Mutating a helical minibinder against UPF0145 protein C9439_00700

A tyrosine on one of the target's helices stands out in this site, offering both an aromatic ring and a hydroxyl amid aliphatic side chains and scattered arginines. The target is UPF0145 protein C9439_00700, or possibly one domain of it.

Target sequence: MYITNRETLEDEEIEEELGLVRGNTIRARNLARDITQALRNLVGGELKAYTELMAEAREEAIERMEEEAREKGADAIVNVRFMTSMVASGGAEILAYGTAVKTESKSREQ

The starting binder has 84 residues: SNEYYKNPKDFLSDLRLDLNFLKVMLPILEKEAEGEDDEKEIKEEKEVIEALEKFIEKYADVEIDDIDLFIKIFINFFKDFFNQ

Folding the sequences together gives this model.
Amino acid sequence: MYITNRETLEDEEIEEELGLVRGNTIRARNLARDITQALRNLVGGELKAYTELMAEAREEAIERMEEEAREKGADAIVNVRFMTSMVASGGAEILAYGTAVKTESKSREQ
Amino acid sequence: SNEYYKNPKDFLSDLRLDLNFLKVMLPILEKEAEGEDDEKEIKEEKEVIEALEKFIEKYADVEIDDIDLFIKIFINFFKDFFNQ
């Protein structure tokens, strides 16, 4: 499914807005510890350990948002944003949200 | 090597999200702290938060378009900050 933080698509026209979709994950203190250690230990010039930790959390939220969009019959999700907030005293919520849409291919004549 | 980012603006955007995550988690760690190991974890997280804040402030309007160069700048900044 195509996902963008933009309001529009380059190769598709928005035919119908299907509404808000969202996905979340809850992360505990162990992720914060792992990120902290990865950034403190950038020895050898490698960024990969750090980027994989946060990428995994964001991808999980995105996958849940995609599942909701797919249930609505969406072709794409536009205006995608992320939020992080405290949820109870035990963790942080990473939330992805956007507008699910049905699309139609743009003509590339001319 | 960089497999995730096409440009420095995308990298900075993700750094801001990650900084916010660490700042949200910090009071949780402080509330649950028990003993020397937890206090060390909190101190190290505060240091990383400071390093990220300073990096983002310094490079918020940077005109560097070379993502591979920008990532090297980021890594060296963190090495210097932690005396590595």

All structures and changes in binding described here are computed predictions, unconfirmed by measurement.

The binder's first helix runs from that tyrosine, Tyr50, across the target's helical Ala32 and Ile35 to the strands bearing Thr84 and Ile94. Its second helix faces the target's Arg33 and Arg40, and its third covers Leu39, Leu42 and Leu47. Each mutant is compared with the parent, the best design up to that point.

What does F78Y do in the binder's third helix? The mutant is inferior by the score. Phe78 rests on the target's Leu39 and Leu42, whereas tyrosine keeps only Leu39, and the binder's Phe74 loses Leu39 and Leu47. A hydroxyl probably sits poorly among these leucines, so phenylalanine stays.

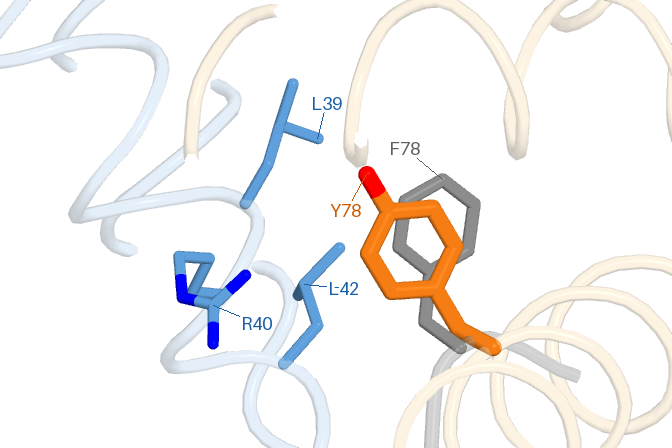
F78Y beside the target's Leu39, Arg40 and Leu42, with the old side chain gray, the new one orange and target residues blue. In every panel, a dashed line is a polar contact in that particular model; the text counts only contacts that most of the models share.

How does V24A/E32K fare in the first helix? It is level with the parent by the score. Val24 lies on the target's Thr84, Ser85 and Met86, while alanine only grazes that surface. Lys32 gives up the glutamate's salt bridge to the target's Arg29. New contacts from the binder's Leu17 and Phe21 may compensate, but the pair is not kept.

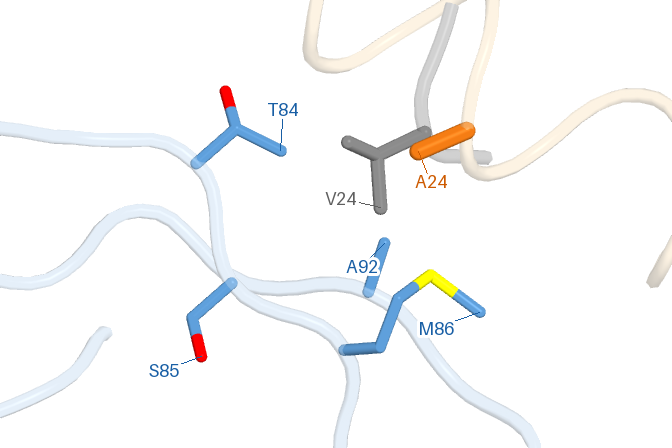
V24A with the target's Thr84, Ser85, Met86 and Ala92.

What about M25Q/F82W, in the first and third helices? By the score, little changes. Gln25 loses methionine's packing on the target's Arg29 and Gly91 but hydrogen-bonds to the backbone of Ala92. The binder's Trp82 keeps the target's Arg40 and adds packing and a backbone hydrogen bond at Leu39. Gains and losses may cancel, and the parent stands.

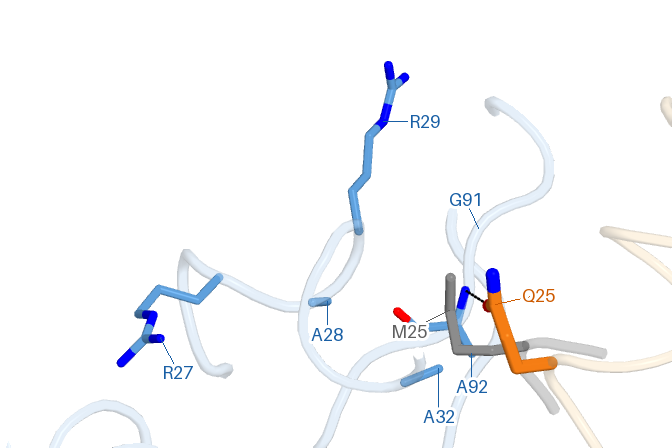
M25Q near the target's Arg29, Ala32, Gly91 and Ala92.

Where does F21I, midway along the first helix, take the design? This mutant is superior by the score. Phe21 reaches widely between the target's helices and strands. Isoleucine lets go of Arg27, Met54 and Ala92 but holds Leu31, Ala32, Ile35, Thr84 and Ile94. Meanwhile the binder's Phe11 gains the target's Tyr50, and Asp14 gains Met54. A smaller side chain may let the helix settle better, even though it touches less. F21I becomes the parent.

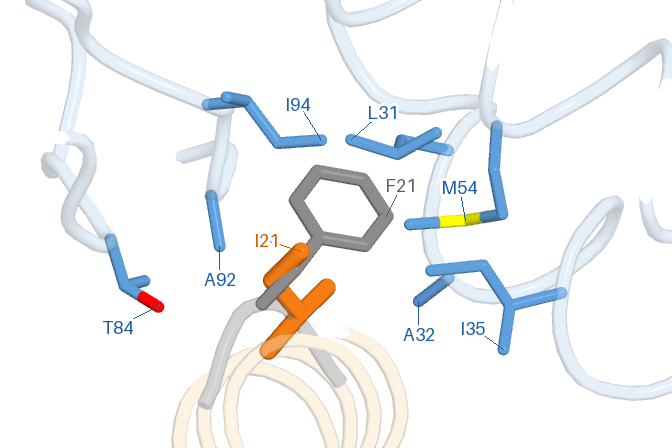
F21I among the target's Leu31, Ala32, Ile35, Met54, Thr84, Ala92 and Ile94.

What follows from E32G, farther along that helix? The score marks it as inferior. Glycine cannot form the salt bridge to the target's Arg29, but E32K, in its pair, lost that bridge with no net cost. Glycine's tendency to loosen a helix may therefore matter more. Glu32 stays.

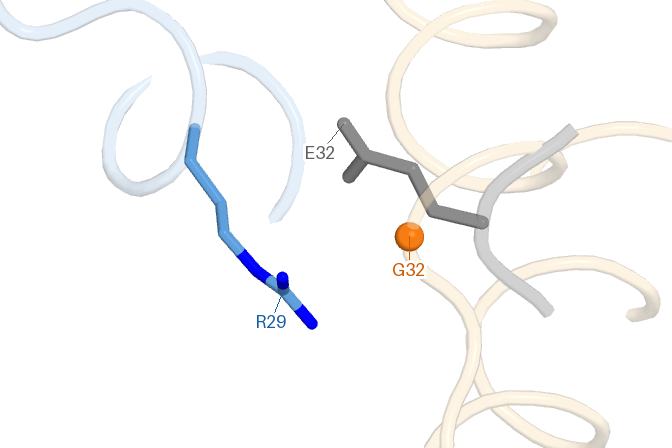
E32G opposite the target's Arg29.

And I21Y? It is far inferior by the score. Tyrosine keeps all of isoleucine's partners, adds the target's Ala92 and hydrogen-bonds to the backbone of Ala28. Yet the contacts that the binder's Phe11 and Asp14 gained with F21I disappear. The likely reading is that a ring is too bulky here, and a hydroxylated ring more so. Ile21 stays.

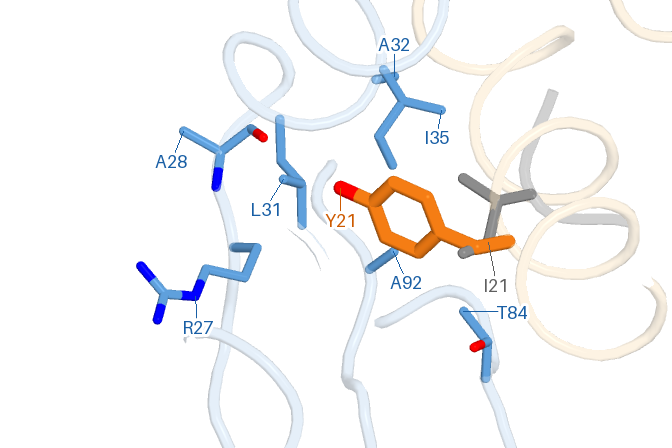
I21Y with the target's Ala28, Leu31, Ala32, Ile35, Thr84 and Ala92.

How does Y5R/E47M do, changing the binder's opening loop and second helix? By the score, it is inferior by a wide margin. In the parent, Tyr5 lies against the target's Tyr50 and Thr51, but arginine finds no lasting partner. Methionine trades the binder's Glu47 salt bridge for a glancing contact with the target's Arg40. Either loss could be responsible, and both mutations are dropped.

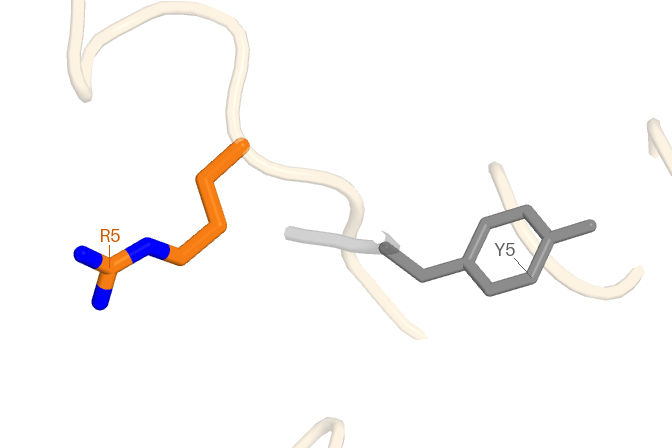
Y5R, with the old binder laid onto the new pose and no target residue near enough to draw.

What comes of D18Y/K79I, in the first and third helices? The mutant proves far inferior by the score. Asp18 packs on the target's Ile35, Tyr50 and Met54 and hydrogen-bonds to Tyr50. Tyrosine loses that bond and reaches across to Ala32, Thr36 and Leu39, making new ones, while the binder's Ile21 and Leu22 both lose Ile35. Ile79 gives up lysine's contact with the target's Val43. Crowding by the ring is plausible, though the pair cannot be separated. Neither is kept.

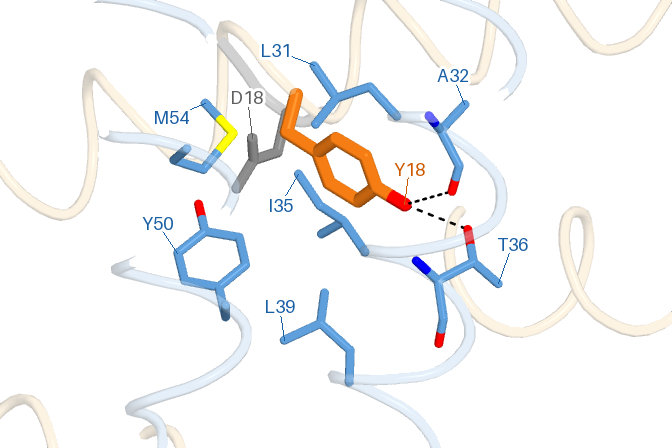
D18Y near the target's Ala32, Ile35, Thr36, Leu39, Tyr50 and Met54.

How about I28T/I71K, in the same two helices? It comes out inferior by the score. Position 28 shifts from the target's Met86 to Gly90, and Lys71 still lies on the target's Leu47 as isoleucine did. Both mutations put polar groups where hydrocarbon met hydrophobic side chains, which may explain the cost. The parent is unchanged.

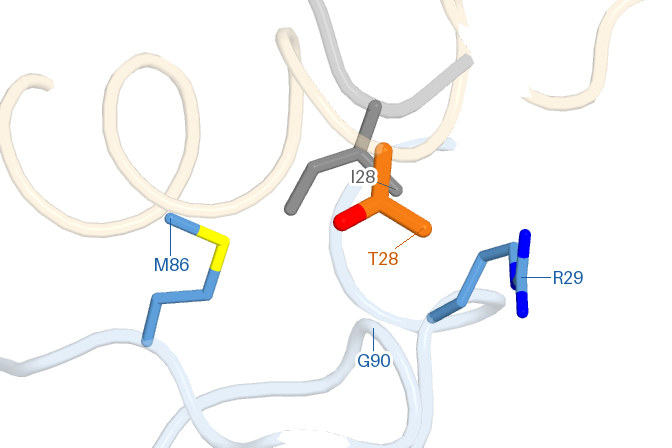
I28T with the target's Arg29, Met86 and Gly90.

What does D18S/I71M bring? By the score, it is superior. Serine releases the target's Met54 but keeps Ile35 and the hydrogen bond to Tyr50, while Met71 takes over the contact with Leu47. The binder's Asp14 backbone now also bonds to Tyr50, and Leu15 packs against it. A small, neutral side chain may suit this partly hydrophobic spot better than a carboxylate, but neither mutation is tested alone. Both are carried into the new parent.

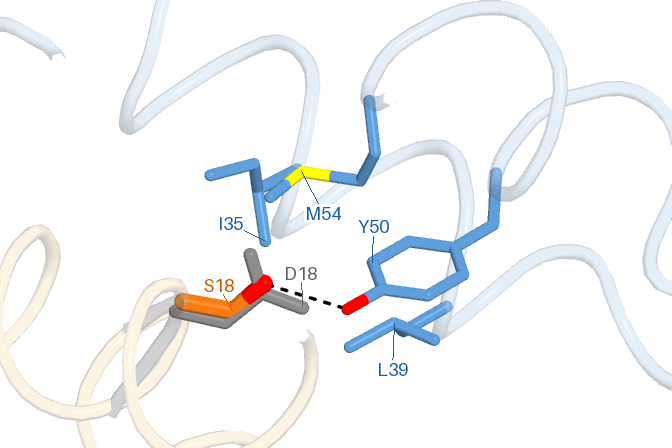
D18S beside the target's Ile35, Leu39, Tyr50 and Met54.

What happens with E32I? The mutant is inferior by the score. Isoleucine packs against the target's Arg29 in place of the salt bridge, and the binder's Ser18 and Ile21 lose Ile35 and Ala32, respectively. A hydrophobic, beta-branched residue may suit this charged edge poorly, so Glu32 remains.

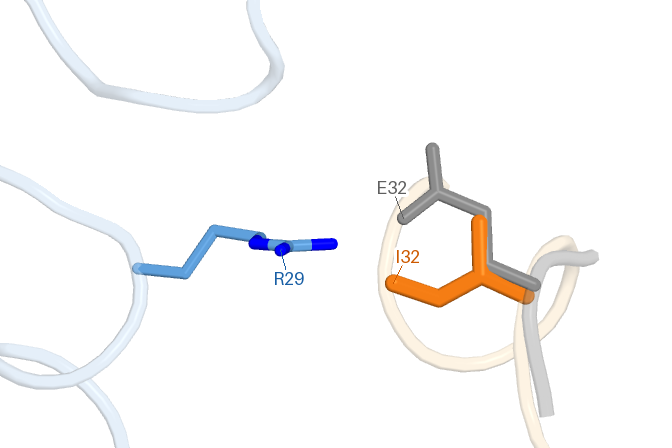
E32I next to the target's Arg29.

Where does N20S/M71L land? The score puts it on a par with the parent. Ser20 hydrogen-bonds to the target's Thr84, where asparagine packed, while Leu71 only brushes Leu47. The trade may be even, or neither contact may count for much. The pair is set aside.

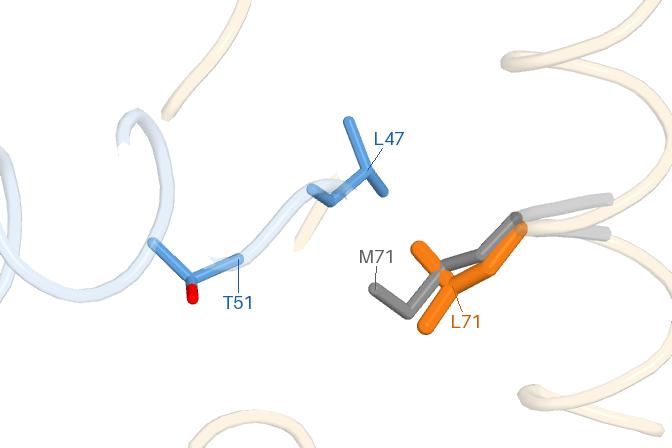
M71L with the target's Leu47 and Thr51.

What is the effect of E32N/I75V? It is about equal to the parent by the score. Val75, in the third helix, keeps the target's Leu47 but loses Gly45, and asparagine abandons the salt bridge to Arg29. That bridge again looks dispensable when a polar side chain replaces glutamate, although both such cases involve a second mutation. Neither change is adopted.

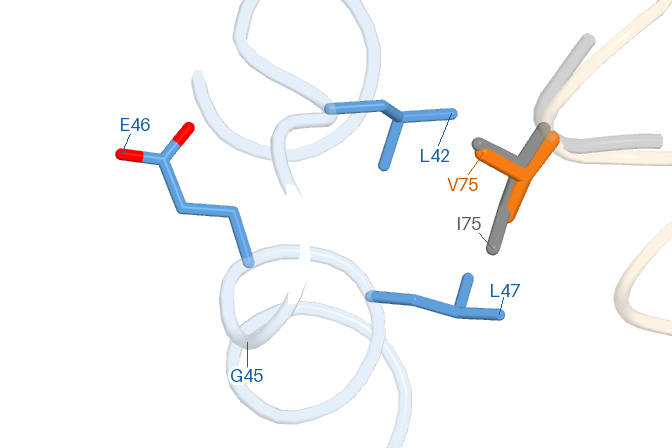
I75V near the target's Leu42, Gly45, Glu46 and Leu47.

How does L17I fare in the first helix? By the score, it is inferior. Like leucine, isoleucine lies on the target's strand residues Phe82 and Met83. It adds Ile94 and a backbone hydrogen bond to Thr84, but the binder's Ile21 loses Ile94. Branching near the backbone may disturb the neighboring fit, and Leu17 stays.

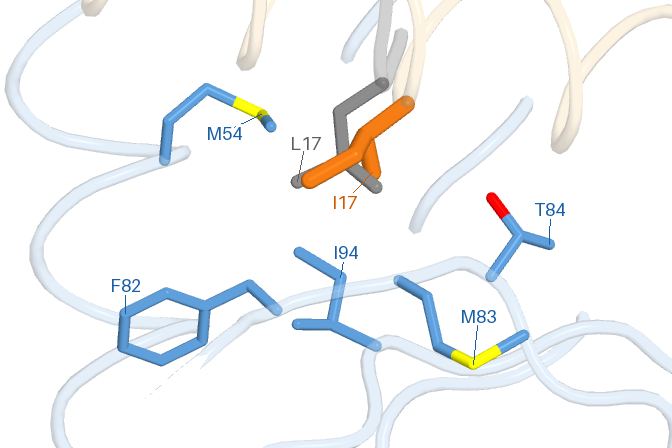
L17I with the target's Phe82, Met83, Thr84 and Ile94.

What does I21T/K79M do? It matches the parent by the score, near enough. Threonine loses the target's Leu31 and Ile94, keeps Ala32 and Ile35, and hydrogen-bonds to Thr84. Position 79 moves from the target's Val43 to Leu42. The tie fits the idea that compactness matters at position 21, though Met79 could mask a cost. The parent is retained.

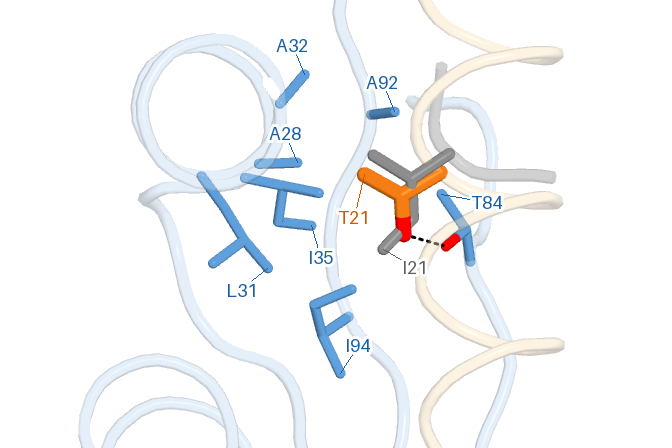
I21T among the target's Leu31, Ala32, Ile35, Thr84 and Ile94.

And L17V? The score finds it far inferior. Valine leaves the target's Phe82 and Met83 altogether, meeting Met54, Thr84 and Ile94 instead. Shorter than leucine and branched like isoleucine, it apparently cannot reach the same strand surface. It is not kept.

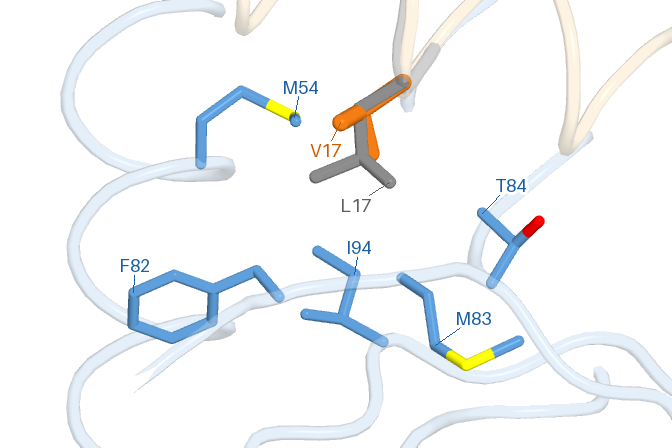
L17V with the target's Met54, Phe82, Met83, Thr84 and Ile94.

What comes of E44G, in the second helix? By the score, there is no real difference. Glu44 forms a hydrogen bond to the target's Gln37 and a salt bridge to Arg40, and glycine has neither. The contacts do not explain the tie, though exposed polar pairs often add little because water competes for them. Glu44 remains.

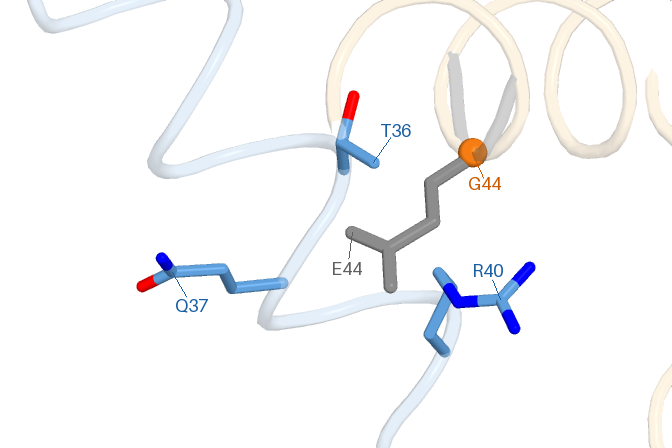
E44G facing the target's Thr36, Gln37 and Arg40.

How does L17Q turn out? It is inferior by the score. Glutamine keeps the target's Met83, hydrogen-bonds to its backbone and reaches Ile94, but loses Phe82. The new bond seemingly does not repay the loss of leucine's hydrophobic packing, so Leu17 stays.

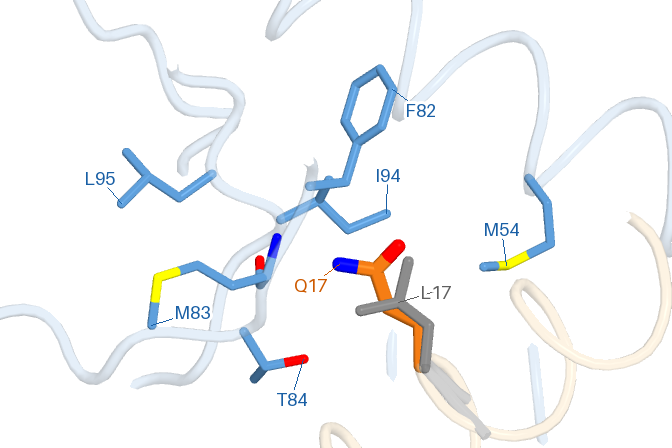
L17Q beside the target's Phe82, Met83 and Ile94.

The best design overall is D18S/F21I/I71M, which is far superior to the start by the score and has a confidently predicted interface.

Its sequence: SNEYYKNPKDFLSDLRLSLNILKVMLPILEKEAEGEDDEKEIKEEKEVIEALEKFIEKYADVEIDDIDLFMKIFINFFKDFFNQ

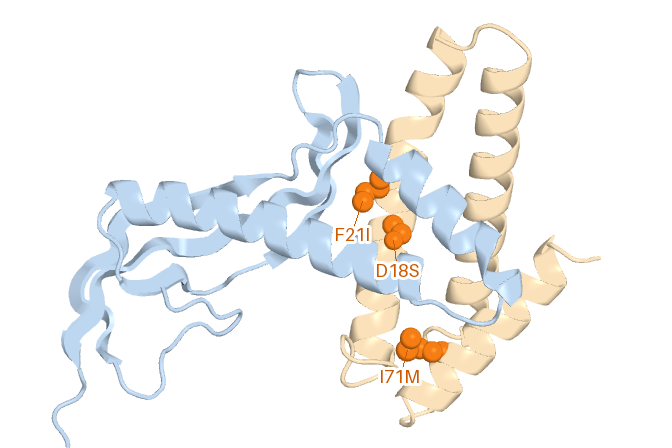
The whole final complex, with the target pale blue, the binder pale orange and the side chains that differ from the start as orange spheres.

What, then, does this target want from a binder? The predictions favor a first helix that fits closely between the target's helices and strands. Binder position 21 does best with a compact side chain, isoleucine, against Leu31, Ala32, Ile35, Thr84 and Ile94. Position 17 prefers leucine, lying on the target's Phe82 and Met83, to isoleucine, valine or glutamine. At position 18, the favored design has a small serine bonded to the target's Tyr50, which the binder's Phe11, Asp14 and Leu15 also surround.

The predictions also favor a hydrophobic third helix over the target's Leu39, Leu42 and Leu47, with phenylalanine at binder position 78 and methionine at 71, the latter gained only together with Ser18. The glutamates facing the target's arginines matter unevenly: Glu44 is expendable, position 32 seems to accept other polar residues, and Glu47 and the loop's Tyr5 are best kept because losing them together is costly.

The changes to avoid, on these predictions, are rings at 21 and probably 18, a hydroxyl on the ring at 78, and glycine or isoleucine at 32. Extra contacts and hydrogen bonds do not by themselves improve predicted binding; how a side chain fits with its neighbors appears to count for more.